Designing a minibinder against glutaredoxin

A cysteine in a surface loop marks this site on glutaredoxin from Desulforhopalus singaporensis, along with a phenylalanine and several arginines and lysines. The structures here are modelled, so every effect on binding should be read as a prediction.

Target sequence: MAGSYPQIKLYAVSTCSHCRALMEFLQQNRLPFEFVYVDELLGEERRDTIKKVKQVNKRCSFPTTVIGEAVVVGFKEDELKEVLGI

Starting binder, 67 residues: PSEEKIEKIKEKVKREVKEAFGEDPEELTRRVIEKAIEKYKEQGDDEVMVIAEFGGDLLLFYIDLNQ

Modelled complex:
Amino acid sequence: MAGSYPQIKLYAVSTCSHCRALMEFLQQNRLPFEFVYVDELLGEERRDTIKKVKQVNKRCSFPTTVIGEAVVVGFKEDELKEVLGI
Amino acid sequence: PSEEKIEKIKEKVKREVKEAFGEDPEELTRRVIEKAIEKYKEQGDDEVMVIAEFGGDLLLFYIDLNQ
């Protein structure tokens, strides 16, 4: 049953230890995910990405994880498990 | 460093904090303004990005002085 997990998109900052911990959590649970370091983007791509983050998280804080239609702000292991059904 | 642009930084930071939190946490606003002005003076760029910690979260403030 390929694709039984929702798409996971992680918005991160390259200097953020909680972002790295969240990535390790996803990897340990064998959950494929996409990520972007917003602080490493430039120009229009950076502006557009920041806008996308603000659309799902008004504070523009990191990490911000989009899981299907759900959003988890911060590295909240219990909330991530609940949303992911693990 | 332009005084006009420094005032624009202050205004944009205050607006972004209010939009994010609904109220203005004055201490966060002050810290971000200080860092943004420092970065503006240091790099001389019309795009200023500040990363600040608040309540255990990392926040990103992106100030485009050409808007």
């Amino acid at each position: 049953m390929a694709g039984s997990y929702p798409q996971i998109k992680l918005y991160a900052v390259s200097t953020c230890s909680h972002c790295r911990a969240l990535m390790e959590f996803l990897q340990q649970n064998r959950l494929p995910f996409e990520f972007v370091y917003v602080d490493e983007l430039l120009g229009e791509e950076r502006r557009d990405t920041i806008k996308k983050v603000k659309q799902v998280n008004k504070r523009c804080s990191f990490p911000t994880t989009v899981i299907g239609e759900a959003v988890v702000v911060g590295f909240k292991e219990d909330e991530l498990k609940e949303v992911l059904g693990i | 460093p332009s005084e006009e642009k420094i005032e624009k930084i202050k205004e944009k930071v205050k607006r972004e904090v209010k939009e994010a939190f609904g109220e203005d946490p004055e201490e966060l606003t002050r810290r971000v303004i200080e860092k943004a002005i420092e970065k503006y003076k240091e790099q001389g760029d019309d795009e200023v990005m500040v990363i600040a910690e608040f309540g255990g979260d990392l926040l990103l403030f992106y100030i485009d002085l050409n808007q």

Each mutant is made from the best binder so far, called the reference, and compared with it. Its substitutions carry forward only if it becomes the reference.

What happens with leucine in place of Asp57 and proline in place of Leu58, on the binder's second strand? Asp57 grazes target Ser61, while Leu58 rests on target Cys16 and shares a backbone hydrogen bond with target Phe62.

Prediction: The modelled interaction gets stronger, and this mutant becomes the reference. Leu57 packs against target Ser61 and Gly74, Pro58 adds packing with target Val13 and Phe62, and binder Ile51 reaches Val13 too. Broader nonpolar contact probably helps, though this pair cannot show which substitution matters.

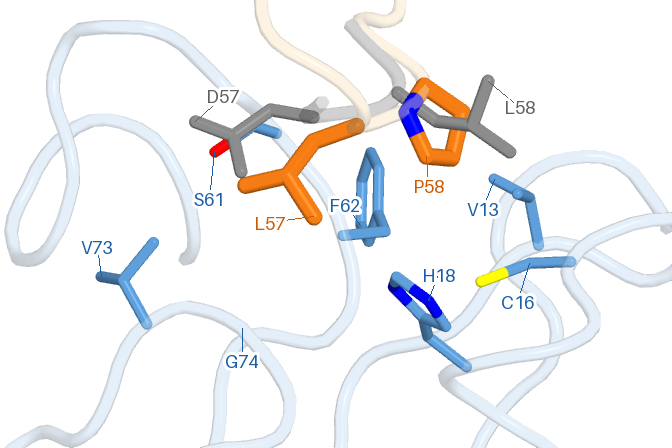
Leu57 and Pro58 (orange) replace the old side chains (gray) near target Val13, Cys16, Ser61, Phe62 and Gly74 (blue). Dashes in these pictures mark polar contacts in a single prediction; some don't hold up in repeat predictions, and the text doesn't count them.

How does glutamine fare in place of Phe21, which lies against target Arg59 from the first helix?

Prediction: The modelled interaction gets much weaker. Gln21 hydrogen-bonds to Arg59, apparently a poor exchange for a broad ring against the arginine.

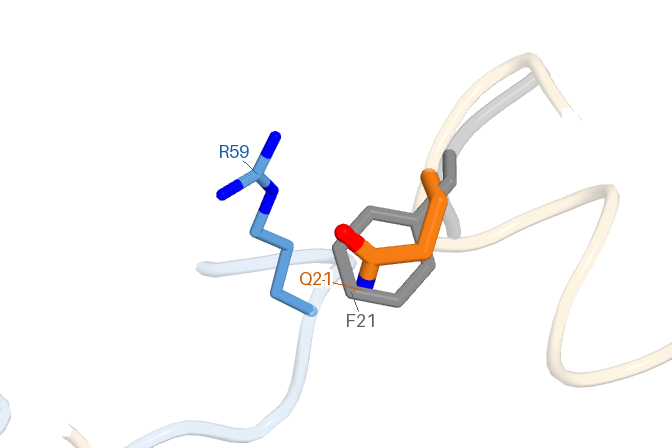
Glutamine in place of Phe21, beside target Arg59.

What about alanine in place of Glu16 and proline in place of Leu59? Glu16, in the first helix, forms a salt bridge with target Lys54; Leu59, on the second strand, contacts target Ser61.

Prediction: The modelled interaction is far weaker, and no reliable bound arrangement emerges. Proline may distort the strand, but there are no contacts to check that against.

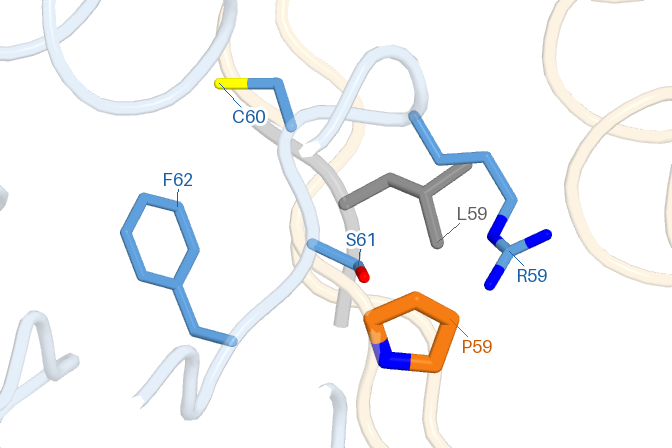
Proline in place of Leu59, near target Arg59 and Ser61.

What does methionine do in place of Leu57, which sits against target Ser61 and Gly74?

Prediction: The modelled interaction hardly changes. Met57 brushes target Ser61, Phe62, Val73 and Gly74, so several light contacts may make up for the closer ones.

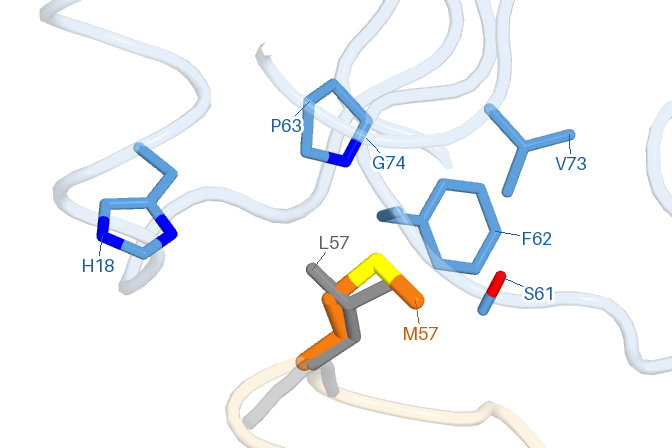
Methionine in place of Leu57, near target Ser61, Val73 and Gly74.

What follows from threonine in place of Pro58 and tryptophan in place of Tyr62? Pro58 covers target Val13, Cys16 and Phe62; Tyr62, further along the strand, meets target Arg47 and Ile50.

Prediction: The modelled interaction weakens sharply. Trp62 adds target Arg46, but Thr58 loses the packing against Phe62, and binder Leu57 leaves target Gly74. Either the polar threonine or the bulky tryptophan could be responsible.

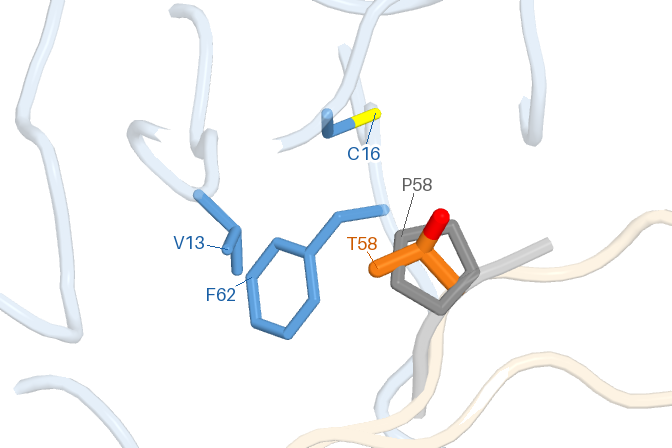
Threonine in place of Pro58, with target Val13, Cys16 and Phe62.

And asparagine alone in place of Pro58, over that same patch?

Prediction: A much weaker modelled interaction results. The backbone bond survives, but the same Phe62 and Gly74 packing goes, while binder Gly56 and Leu59 gain target His18 and Arg59, respectively. A polar amide probably suits this nonpolar patch poorly.

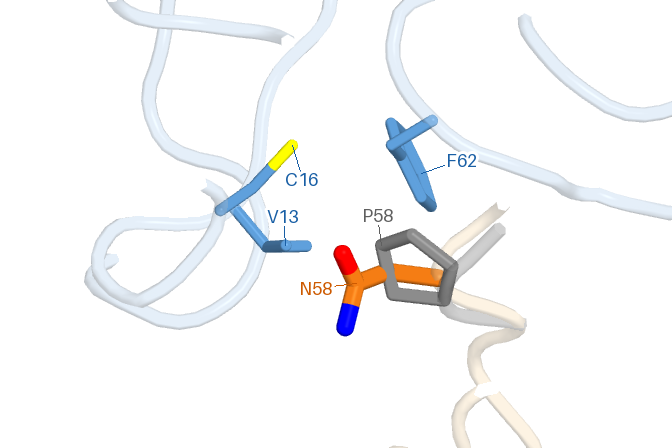
Asparagine in place of Pro58, with target Val13, Cys16 and Phe62.

Binder Ala20 and Phe21 both lean on target Arg59. What comes of aspartate in place of Ala20 and arginine in place of Phe21?

Prediction: The modelled interaction gets far weaker. Asp20 forms a salt bridge with Arg59, but Arg21 scarcely reaches it. As with glutamine, losing the ring is a likely cost.

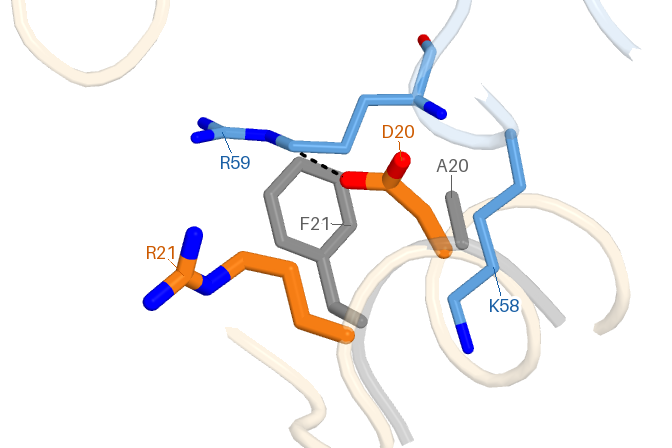
Aspartate and arginine in place of Ala20 and Phe21, near target Lys58 and Arg59.

What about serine in place of Gly56, a loop residue grazing target His18, with tyrosine in place of Pro58 on the target's Cys16 patch?

Prediction: The modelled interaction is greatly weakened. Ser56 makes a backbone hydrogen bond with His18, and Tyr58 bonds to the backbone of target Thr15. These seem not to repay the lost packing against target Phe62 and Gly74.

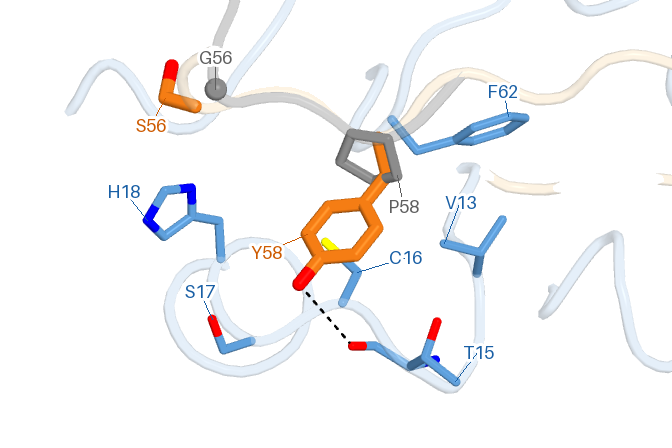
Serine and tyrosine in place of Gly56 and Pro58, near target Thr15, Cys16 and His18.

What happens with histidine in place of Leu59, which touches target Ser61, and leucine in place of Tyr62, which touches target Arg47 and Ile50?

Prediction: The modelled interaction strengthens, making this the reference. His59 adds target Arg59, Leu62 keeps both partners, and binder Glu47 settles against Arg47. The fit may be closer, though neither substitution can be credited alone.

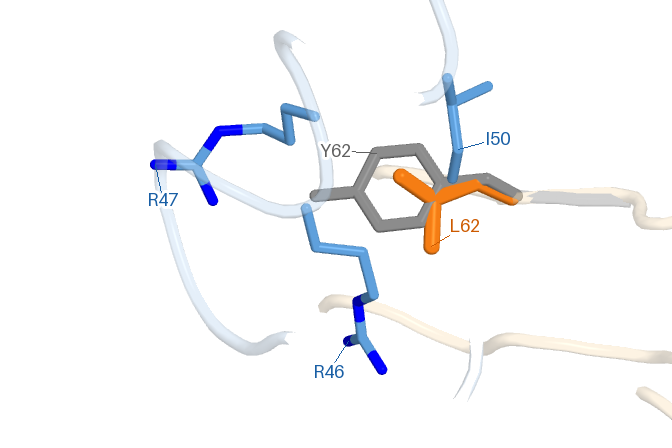
Leucine in place of Tyr62, with target Arg46, Arg47 and Ile50.

How does arginine fare in place of Pro25, a loop residue with no lasting target contact?

Prediction: The modelled interaction gets stronger, and Arg25 joins the reference. It lies near target Arg59, where like charges should repel, so the contacts do not explain the gain.

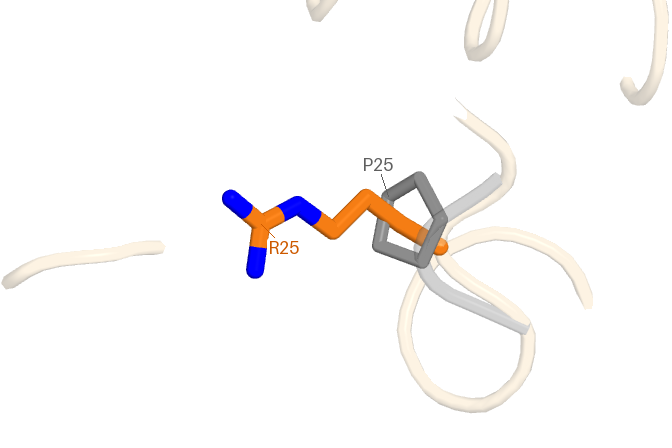
Arginine in place of Pro25, with no target residue close enough to draw.

What of threonine in place of Leu57 and glutamine in place of Leu60? Leu57 now contacts target His18, Ser61 and Gly74; Leu60, on the same strand, meets target Val38, Ile50 and Phe62.

Prediction: The modelled interaction becomes much weaker. Thr57 makes only glancing contacts, and binder Pro58 stops packing against Phe62. Gln60 keeps a backbone bond to target Cys60 but loses Val38. Together, the polar replacements probably cover this surface poorly.

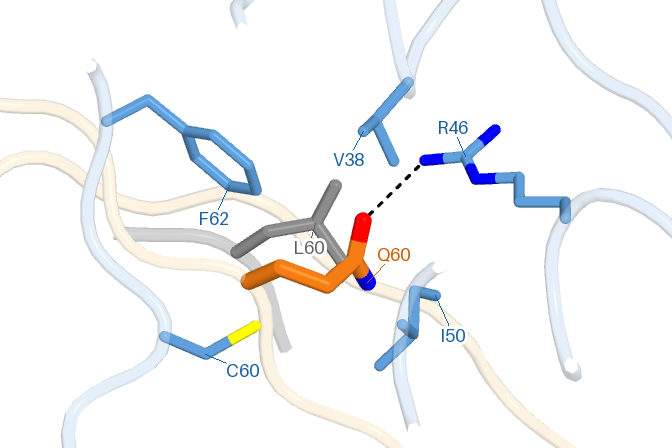
Glutamine in place of Leu60, with target Val38, Ile50, Cys60 and Phe62.

What if arginine stands in place of both Met49 and Leu57? Met49, on the first strand, lies against target Asp39 and Arg46, and Leu57 against target His18, Ser61 and Gly74.

Prediction: The modelled interaction gets weaker. Arg49 keeps its partners but brings positive charge beside Arg46, and Arg57 only skims the target. Repulsion and looser packing may both contribute.

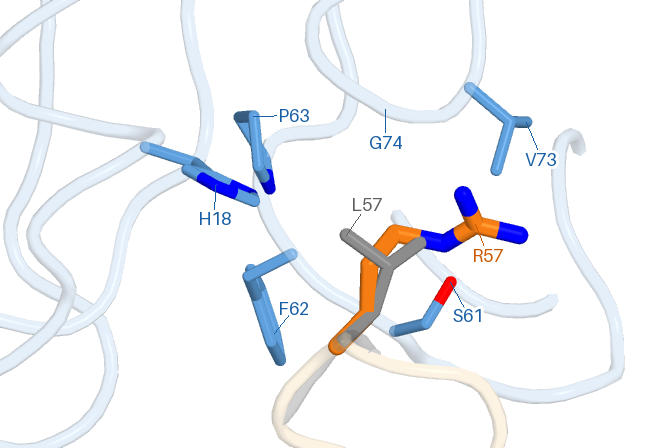
Arginine in place of Leu57, near target His18, Ser61 and Gly74.

What comes of lysine in place of Arg25, near target Arg59, and isoleucine in place of Leu60, against target Val38, Ile50 and Phe62?

Prediction: The modelled interaction stays about level. Lys25 has no stable partner, and Ile60 gains target Val13 as binder Ile51 loses it, plausibly an even trade.

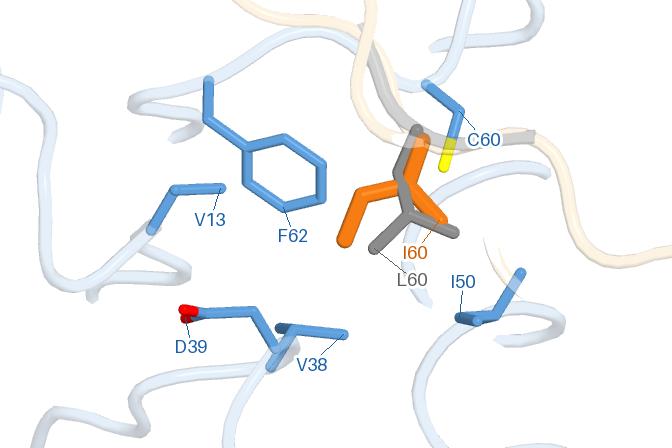
Isoleucine in place of Leu60, with target Val13, Val38, Ile50 and Phe62.

How does phenylalanine fare in place of both Glu16, which pairs with target Lys54, and His59, which contacts target Arg59 and Ser61?

Prediction: The modelled interaction weakens. Phe59 keeps both partners, but Phe16 finds none, and binder Leu57 slips off target Gly74. The lost salt bridge need not be the cause, since either new ring might fit poorly.

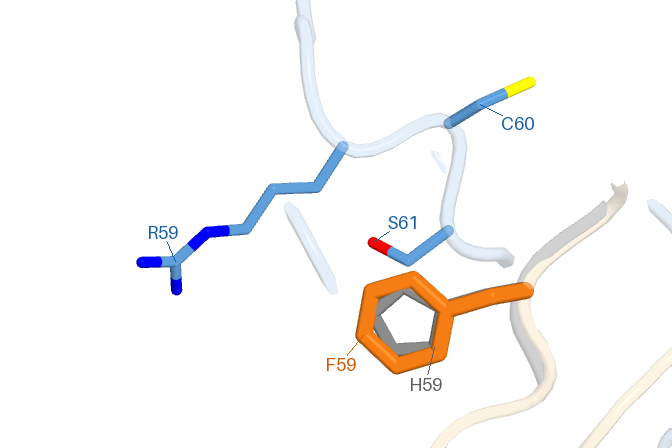
Phenylalanine in place of His59, near target Arg59, Cys60 and Ser61.

What about histidine in place of Ile51 and phenylalanine in place of Leu62? Ile51, on the first strand, touches target Val13 and Asp39; Leu62 touches target Arg47 and Ile50.

Prediction: The modelled interaction is weaker. The new phenylalanine keeps leucine's partners, but His51 merely brushes the target and binder Pro58 loses Val13. Poorer cover of that valine is a plausible cause.

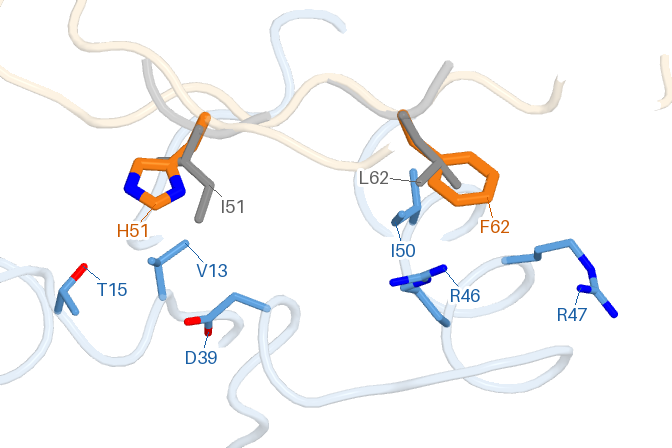
Histidine and phenylalanine in place of Ile51 and Leu62, near target Val13, Asp39, Arg47 and Ile50.

What does arginine do in place of Glu16, the salt-bridge partner of target Lys54?

Prediction: The modelled interaction is essentially unchanged. Arg16 lies against Lys54 despite their like charges and hydrogen-bonds to the backbone of target Lys58, which may offset the lost bridge.

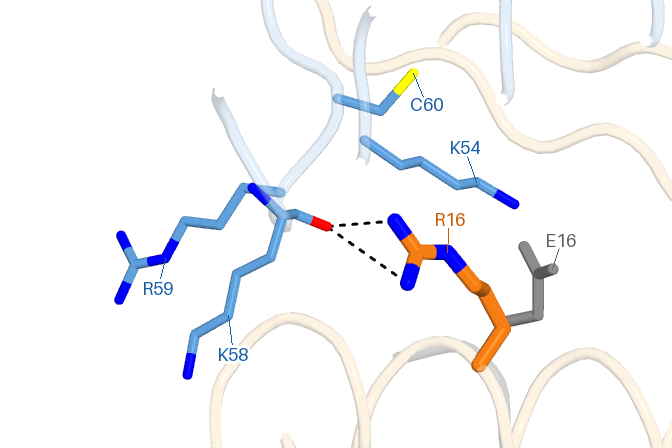
Arginine in place of Glu16, near target Lys54 and Lys58.

And glutamine in place of Glu19, which just reaches target Lys58 from the first helix?

Prediction: The modelled interaction holds about steady. Gln19 touches Lys58 just as lightly, suggesting that this charge matters little.

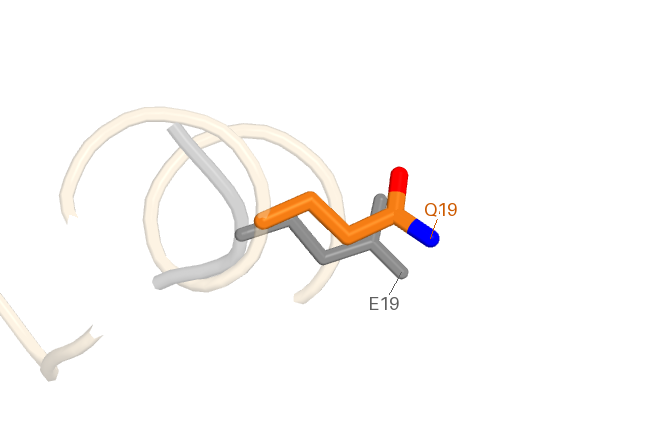
Glutamine in place of Glu19, with no target residue close enough to draw.

What happens with leucine back in place of Pro58, against target Val13, Cys16 and Phe62?

Prediction: The modelled interaction is much the same. Leu58 retains only Cys16 and the backbone bond, and binder Leu57 loses target Gly74. Similar losses accompanied asparagine, so nonpolar character may matter more than those particular contacts. This also hints that Leu57 supplied the first gain.

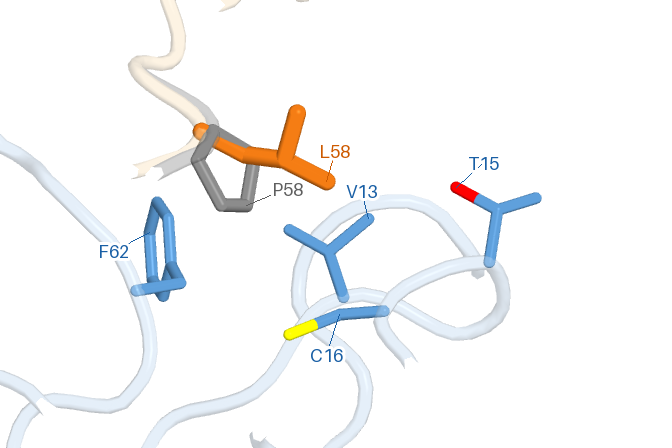
Leucine in place of Pro58, with target Val13, Cys16 and Phe62.

The best design carries Arg25, Leu57, Pro58, His59 and Leu62, and its modelled interaction is far stronger than the starting binder's.

Final sequence: PSEEKIEKIKEKVKREVKEAFGEDREELTRRVIEKAIEKYKEQGDDEVMVIAEFGGLPHLFLIDLNQ

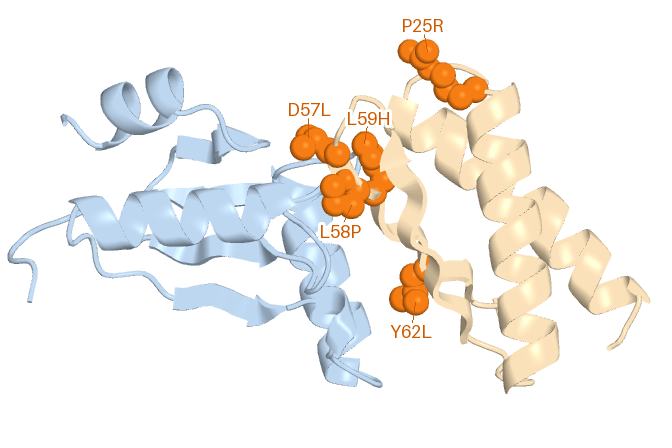
The final complex, with the target pale blue, the binder pale orange and the changed side chains as orange spheres.

What does this target want from a binder? The predictions favor a strand whose positions 58 and 60 form backbone hydrogen bonds with target Phe62 and Cys60. Its side chains should be nonpolar at 57 (leucine or methionine), 58 (proline or leucine) and 60 (leucine or isoleucine). They also favor binder Phe21 against target Arg59, Met49 and Ile51 on the binder's first strand, and binder His59 with Leu62. Position 25 does well with arginine and apparently accepts lysine, while 16 takes glutamate or arginine.

The predictions argue against trading the nonpolar contacts for polar or charged side chains, even when a new hydrogen bond or salt bridge appears. Proline at 59 and aromatic rings at 62 also call for caution, though those positions changed only alongside other substitutions.